The target is an SCP domain-containing protein from Mesangiospermae.

Target sequence: MDTSLLIRYQRDKKSCQFADMSSTKYGMNQLWASGIPVTPQAAVESWVEKKKYYNNVNNTCAPHHNCGVYKQVVWRNSTEVGCAQAKCSKDHVTLIICLYYPPGNVIGQKPY

Starting nanobody, numbered sequentially along the chain: EVQLVESGGGLVQAGGSLRLSCVASGIDLSGDFLAWYRQPPGNERDWVATIRKTQIYYADSVKGRFTVSRDNAKNTLYLQMNSLEPEDTATYYCWDMIDRIWGQGTLVTVSS

The predicted pose of the binder on its target:
């Protein structure tokens, strides 16, 4: 994982802004957690819980849900992952960002 | 469609109590990071409380007076507000941190 990118994310997270990395070469999941101590492991567990809305046979998500965070976590071809966390001063927010390489959620492909 | 709908707001005298409800549709609240926020008139939204599974955390300003609970069968998050003070006057919102969904808010006015 490119450490200069994670360092840039650490700096930006202190401004309490969601990262927008849609043009980057990485897949990304992020969590803003207000007032609760959170680890990258807890964030990943919460993203994986979206599995209950995902149908792998059809590569579909239950209506009105977003399964992309789950699909990225389990994406078979994503072989590298790096996570970082930062605390914002306001409201005791902890921002968790995890980057995946190669990126998942490729249109027309299934995670497994 | 995923929606969060708050209710239970109203006018109450200082020292009184109110119970707010946040009913979810289209998602299951039981595993997510959920929070209550409030926005006093003319001010920014402030974090009030967060719940995940059995862990519950409160802002210092409401500890001992406010209680969060959840009824998974009704897919509803509650905020019991006791010993209300005029500075508790605000529009109260529920927030789903994983799906990034705000409710529309319910107004609480505390008169002195």
């Amino acid at each position: 994982m490119d450490t200069s990118l994670l360092i840039r994310y650490q700096r930006d997270k202190k401004s309490c802004q969601f990262a927008d990395m849609s043009s980057t070469k990485y897949g990304m999941n992020q969590l803003w957690a207000s007032g609760i101590p959170v680890t990258p492991q807890a964030a990943v567990e919460s993203w994986v819980e979206k599995k209950k809305y995902y149908n792998n046979v059809n590569n579909t998500c239950a209506p009105h849900h977003n399964c992309g965070v789950y699909k990225q976590v389990v994406w078979r071809n994503s072989t590298e992952v790096g996570c970082a966390q930062a605390k914002c001063s306001k409201d005791h927010v902890t921002l968790i960002i995890c980057l995946y390489y190669p990126p998942g959620n490729v249109i027309g492909q299934k995670p497994y | 469609e995923v929606q969060l709908v708050e209710s239970g707001g109203g006018l109450v005298q200082a020292g009184g109590s109110l119970r707010l409800s946040c009913v979810a549709s289209g998602i299951d609240l039981s595993g997510d990071f959920l929070a209550w926020y409030r926005q006093p008139p003319g001010n920014e939204r402030d974090w009030v409380a967060t719940i995940r599974k059995t862990q519950i955390y409160y802002a210092d300003s409401v500890k001992g007076r406010f209680t969060v609970s959840r009824d998974n069968a009704k897919n509803t998050l509650y905020l019991q507000m006791n010993s209300l003070e005029p500075e508790d006057t605000a529009t109260y919102y529920c927030w789903d941190m994983i799906d990034r969904i705000w409710g529309q808010g319910t107004l609480v006015t505390v008169s002195s």

None of these binders has been made or tested; all structures and binding effects are predictions.

In the binder's CDR1, Asp28 touches target Lys52 and Tyr53 and Gly31 grazes Ser46 and Glu49, while Thr50 in CDR2 meets target Ser34 and Ile36. Does D28E+G31S+T50I make the binder stick better? No, predicted binding stays roughly where it was, and the starting sequence remains the working design. Glu28 switches to target His64 and His65, Ser31 finds no lasting partner, and Ile50 keeps Ile36 but cannot hydrogen-bond to Ser34. Gains and losses may cancel.

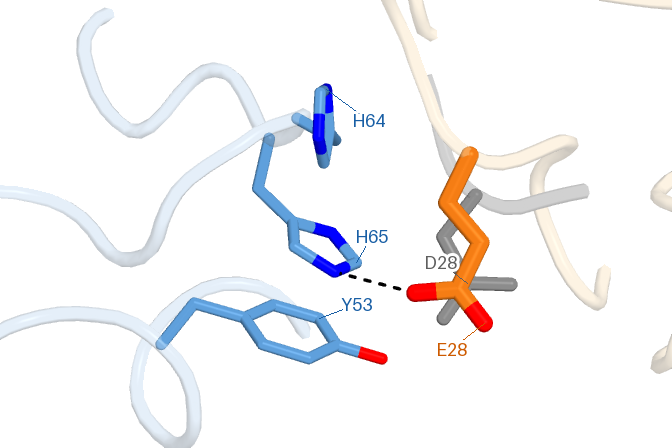
D28E near target Tyr53, His64 and His65, with the old binder overlaid on the new pose, the old side chain gray, the new one orange and target residues blue. Throughout, dashed lines are the polar contacts of just the one model drawn; the text counts only contacts that most of the models share.

Binder Asp32 forms a salt bridge with target Lys50, and binder Tyr57 lies against the target's Gly35–Pro37 loop. Might D32R+Y57K bind more poorly? Yes, much poorer binding is expected. The mutant cannot be placed reliably on the target, so there are no contacts to explain the result.

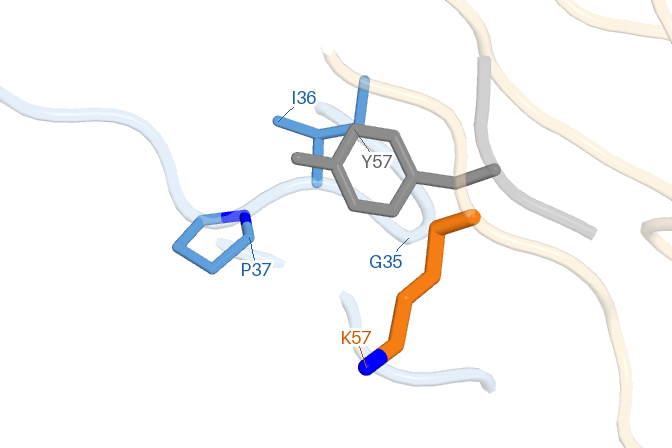
Y57K with target Gly35, Ile36 and Pro37.

Binder Phe33 nestles against target Leu31, Ile36, Val38 and Ser46, and Ile98 in CDR3 leans on the target helix at Ser46, Trp47 and Lys50. What happens with F33W+I98V? Predicted binding deteriorates. Trp33 hydrogen-bonds to Ser46 but loses Leu31, and the shorter Val98 hardly reaches the helix. Both may fit this largely nonpolar patch less snugly.

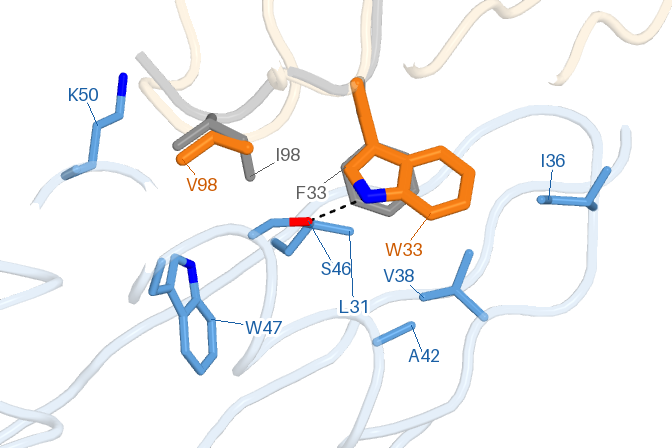
F33W+I98V with target Leu31, Ile36, Val38, Ser46, Trp47 and Lys50.

Binder Gln55 brushes target Ile36, near where Tyr57 covers the loop. How would Q55F+Y57H change the interaction? It is predicted to weaken it. Phe55 gains no real contact, and His57 trades broad packing for a hydrogen bond to the backbone of target Gly35, perhaps a poor exchange.

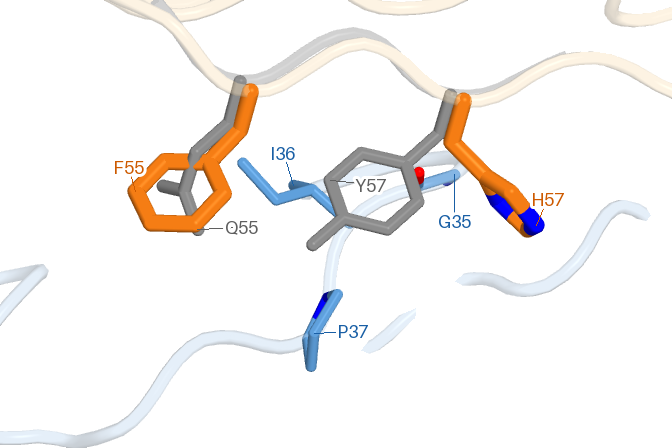
Q55F+Y57H with target Gly35, Ile36 and Pro37.

Binder Ile27 rests on target His65, and Ile98 on the helix. How does I27S+I98L change affinity? It raises predicted affinity, and this mutant becomes the working design. Ser27 touches target His64 and hydrogen-bonds to His65, while Leu98 packs against Ser46 and Lys50. A small polar residue may suit the histidines, or leucine's shape the helix. The gain comes even though binder Asp28 and Asp32 lose their salt bridges.

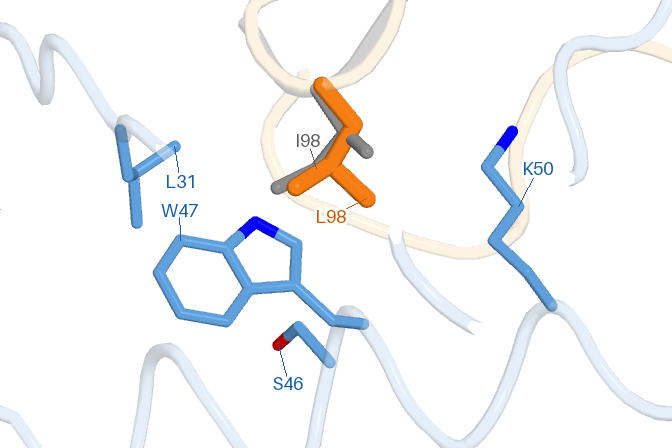
I98L with target Leu31, Ser46, Trp47 and Lys50.

Binder Ile56 has no regular partner, and Met97 sits on Ala33 in a target strand. How does I56T+M97S fare against the working design? It fares better in the prediction, and both mutations are kept. Thr56 stays clear of the target, but Ser97 hydrogen-bonds to the backbone of target Trp32. In the binder's framework, Tyr37 now packs on Trp32, and Arg45 and Asp46 engage target Lys90. A smaller residue at 97 may let the binder settle closer, though Thr56 could contribute indirectly.

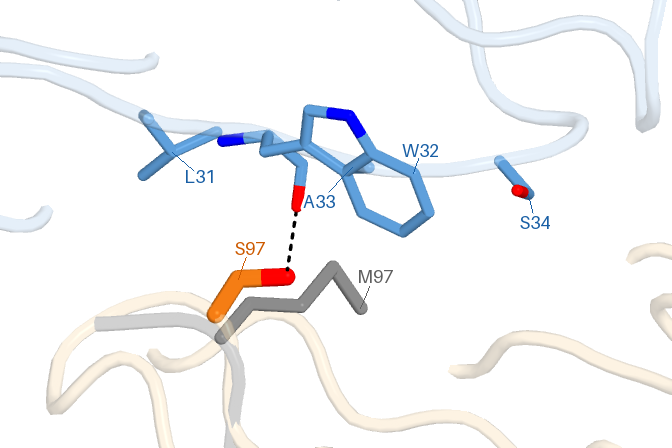
M97S with target Leu31, Trp32, Ala33 and Ser34.

Binder Gly26 and Ser27 now only skim target His64 and His65, while Asp99 pairs with target Lys50. Does G26R+S27N+D99F tighten binding? No, it makes predicted binding far worse. Arg26 adds little, Asn27 hydrogen-bonds to His65, and Phe99 turns to target His65 and Asn66. Losing Asp99's salt bridge is a plausible cost, although binder Asp32 picks up Lys50.

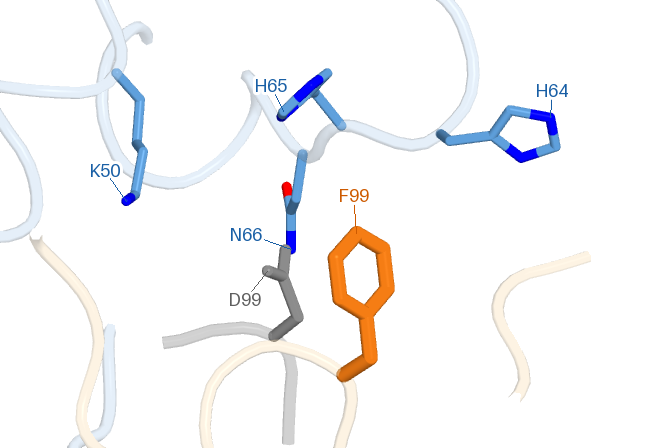
D99F with target Lys50, His64, His65 and Asn66.

Binder Ser27 and Gln55 lightly touch target His65 and Ile36, respectively. Might S27I+Q55E bind more poorly? Yes, far poorer binding is expected. Ile27 packs on His65 again and Glu55 stays marginal, but framework contacts with target Trp32 and Lys90 disappear. The bulkier residue at 27 may shift the whole binder.

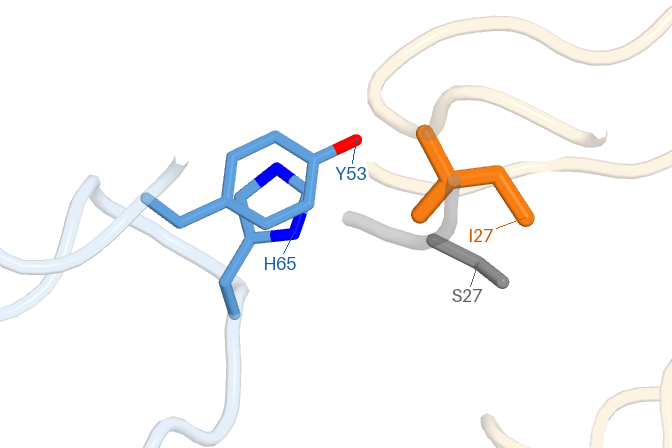
S27I with target Tyr53 and His65.

With binder Ser27 beside target His65 and Tyr57 across the Gly35–Pro37 loop, what happens under S27G+Y57W? Predicted binding deteriorates sharply. Gly27 still only grazes His65, Trp57 holds just Ile36, and binder Ser97 loses its hydrogen bond. The larger ring may sit awkwardly on the loop.

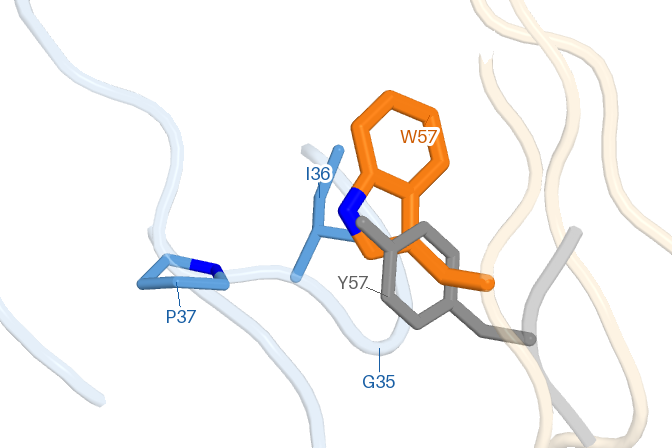
Y57W with target Gly35, Ile36 and Pro37.

Binder Ser30 makes no consistent contact, Phe33 fills the patch around target Leu31, Ile36 and Val38, and Ser97 binds the target Trp32 backbone. How would S30R+F33R+S97N change the interaction? It would greatly weaken it, by prediction, and no dependable binding arrangement emerges. Putting a charge into Phe33's greasy site is one likely problem.

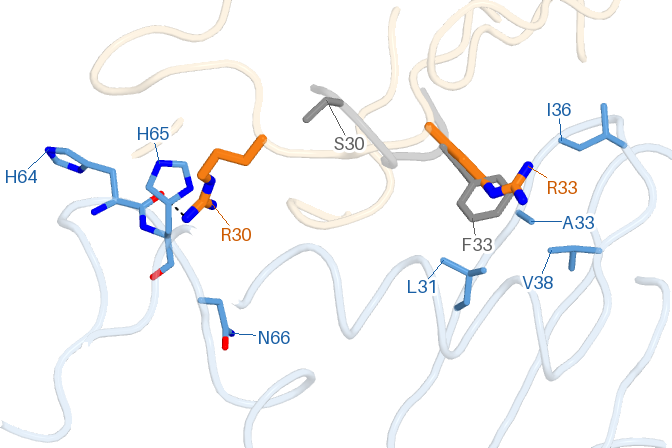
S30R+F33R with target Leu31, Ile36, Val38, His64 and His65.

Binder Ser27 borders target His65, and Ser97 hydrogen-bonds to target Trp32. How does restoring the original residues, S27I+S97M, change affinity? It lowers predicted affinity. Ile27 packs on His65 and Met97 on target Ala33 and Ser34, but the hydrogen bond goes, as does binder Trp95's packing on target Phe18 and Trp32. This suggests that at least one serine matters.

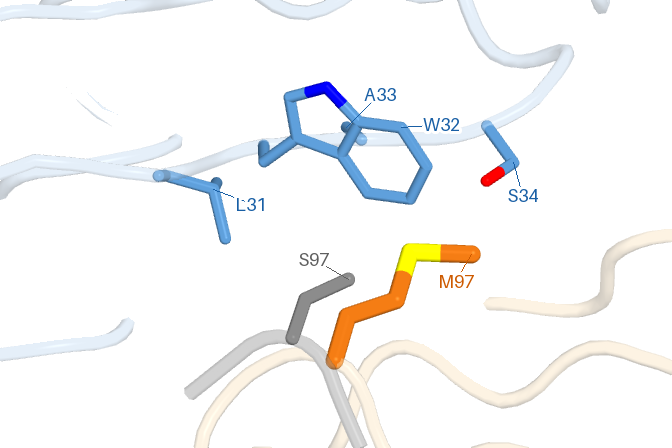
S97M with target Leu31, Trp32, Ala33 and Ser34.

Binder Asp32 brushes target Ser46, while Arg52 lies on target Ile36 and pairs with Glu45. How does D32Q+R52T compare with the working design? It is predicted to fare much worse. Gln32 merely grazes target Glu49, and Thr52 scarcely reaches Ile36. Threonine lacks both arginine's length and its charge, which probably accounts for some of the drop.

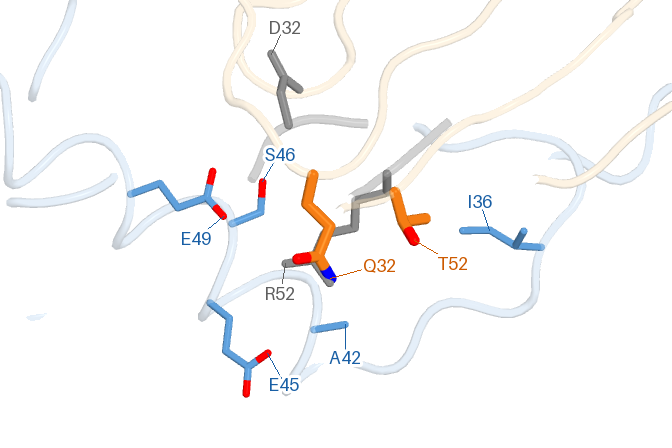
D32Q+R52T with target Ile36, Glu45, Ser46 and Glu49.

Binder Tyr57 covers the target's Gly35–Pro37 loop, and Asp99 pairs with target Lys50. Does Y57G+D99E help the binder hold on? No, predicted binding gets worse. Glu99 preserves the salt bridge, whereas Gly57 leaves the loop almost bare, making the missing side chain the likelier cause.

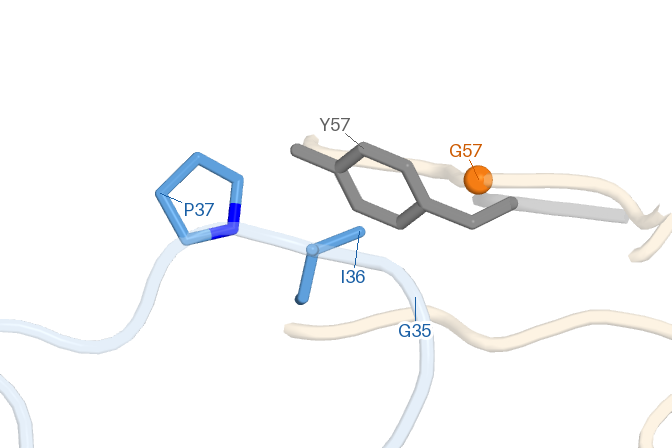
Y57G with target Gly35, Ile36 and Pro37.

Binder Gly26 skims target His64, Asp99 holds Lys50, and Arg100 rests on target Phe18. Might G26S+D99W+R100F bind more poorly? Yes, a large loss is expected. Ser26 adds little, Trp99 moves to the target's His64–Asn66 loop, and Phe100 shifts to target Gln30. Aromatic packing apparently cannot replace what this charged CDR3 pair provides.

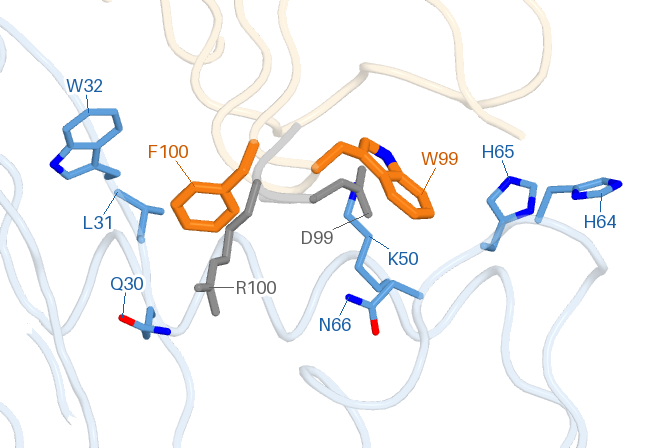
D99W+R100F with target Gln30, Lys50, His64, His65 and Asn66.

Binder Asp32 sits at the edge of target Ser46, and Arg100 on Phe18. What happens with D32W+R100Y? Predicted binding falls steeply. Trp32 packs on target Glu49, and Tyr100 keeps Phe18 while hydrogen-bonding to the Gln30 backbone. However, binder Tyr37, Tyr57 and Leu98 each lose packing, so the added bulk may unseat the binder elsewhere.

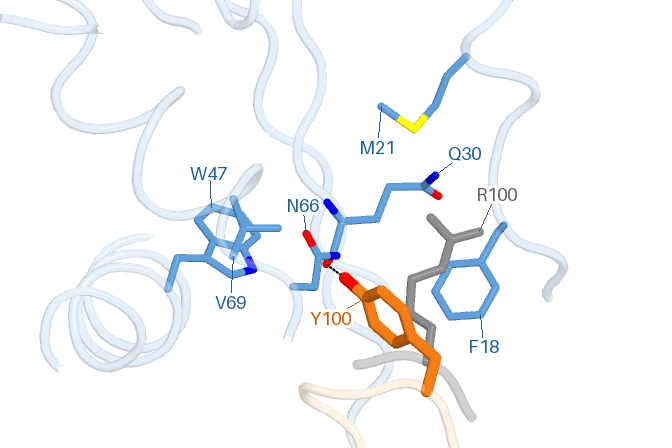
R100Y with target Phe18 and Gln30.

Binder Asp28 hydrogen-bonds to target Tyr53, Tyr57 lies on the Gly35–Pro37 loop, and Arg100 meets Phe18. How would D28W+Y57H+R100V change the interaction? It is predicted to weaken it greatly. His57 stays on target Gly35 and Ile36, but neither Trp28 nor Val100 keeps a stable contact. Those lost anchors, along with binder Ser97's hydrogen bond, may explain the drop.

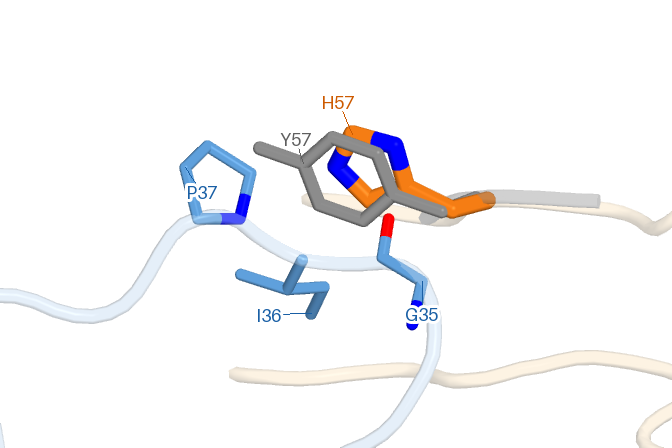
Y57H with target Gly35, Ile36 and Pro37.

Binder Ser27 grazes target His65, next to Asp28's bond with Tyr53. How does S27R+D28E change affinity? Predicted affinity goes down. Arg27 engages target His64 and His65, and Glu28 keeps Tyr53, so the local contacts do not explain the decline. Farther away, binder Arg45 loses its hydrogen bond to target Lys90.

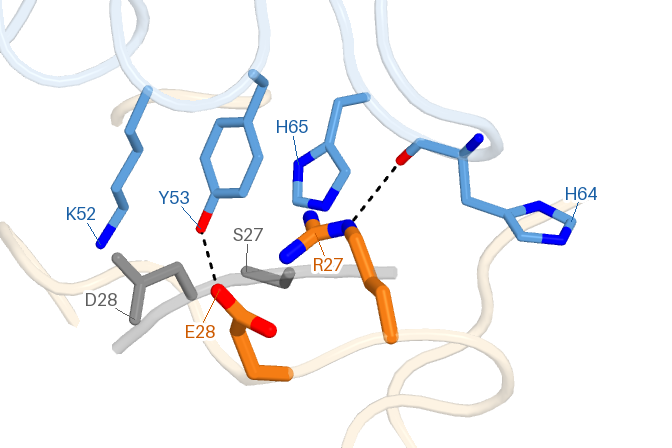
S27R+D28E with target Lys52, Tyr53, His64 and His65, the old binder overlaid on the new pose.

Binder Phe33 occupies the patch around target Leu31 and Val38, and Arg52 spans target Ile36 and Glu45. How does F33V+R52V fare against the working design? Far worse in the prediction, with no reliable placement on the target. Valine is presumably too short to stand in for the ring, the long charged side chain, or both.

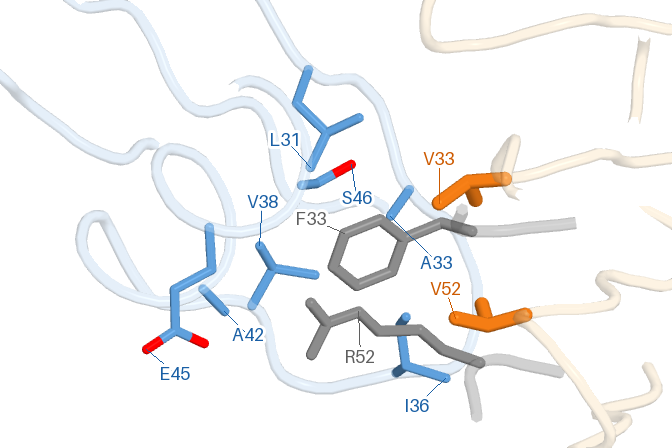
F33V+R52V with target Leu31, Ile36, Val38 and Glu45.

Binder Asp32 and Gln55 brush target Ser46 and Ile36, respectively, and Tyr57 covers the Gly35–Pro37 loop. Does D32R+Q55E+Y57K make the binder stick better? Yes, predicted binding improves, and this becomes the working design. Glu55 packs on Ile36 and Lys57 on Gly35 and Ile36, while binder Gly26 and Asp28 gain backbone hydrogen bonds to target His65 and Tyr53. Arg32 sits near target Lys50, a like charge, so the contacts explain the gain only partly. D32R+Y57K did badly in the starting sequence, as did Q55E alongside S27I. Perhaps Glu55 balances the added positive charge, or the earlier mutations change the fit.

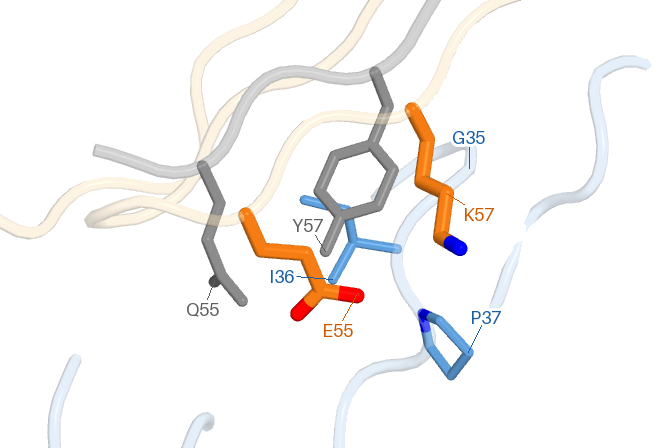
Q55E+Y57K with target Gly35, Ile36 and Pro37.

That mutant is the best overall, carrying I27S+D32R+Q55E+I56T+Y57K+M97S+I98L, and is predicted to bind far better than the start.

Final sequence: EVQLVESGGGLVQAGGSLRLSCVASGSDLSGRFLAWYRQPPGNERDWVATIRKTETKYADSVKGRFTVSRDNAKNTLYLQMNSLEPEDTATYYCWDSLDRIWGQGTLVTVSS

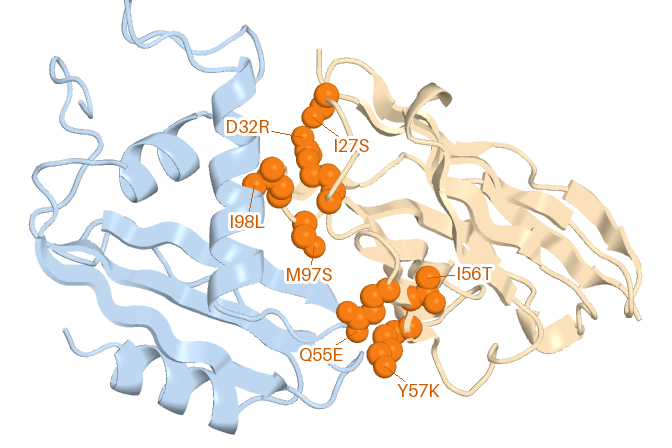
The final complex, with the target pale blue, the binder pale orange and side chains that differ from the start as orange spheres.

The predictions favor a binder with phenylalanine at 33 against target Leu31, Ile36 and Val38, leucine at 98 on the Ser46–Lys50 helix, and small serines at 27 and 97, the latter bonded to the target Trp32 backbone. Around that core, they favor binder Arg52 facing target Glu45, Asp99 facing Lys50, Asp28 by Lys52 and Tyr53, and Arg100 on Phe18. Framework Tyr37, Trp47 and residues 44–46 hold the target's Trp32–Gly35 stretch and Lys90–His92 loop. Position 57 appears to need a side chain that lies along target Gly35 and Ile36: tyrosine, or lysine in the company of Arg32 and Glu55.

The predictions disfavor replacing Phe33, shortening Arg52, stripping position 57 to glycine, and putting aromatics at 99 or 100. Because every mutant combined several mutations, these preferences are inferences, and a residue that hurts in one combination may be welcome in another.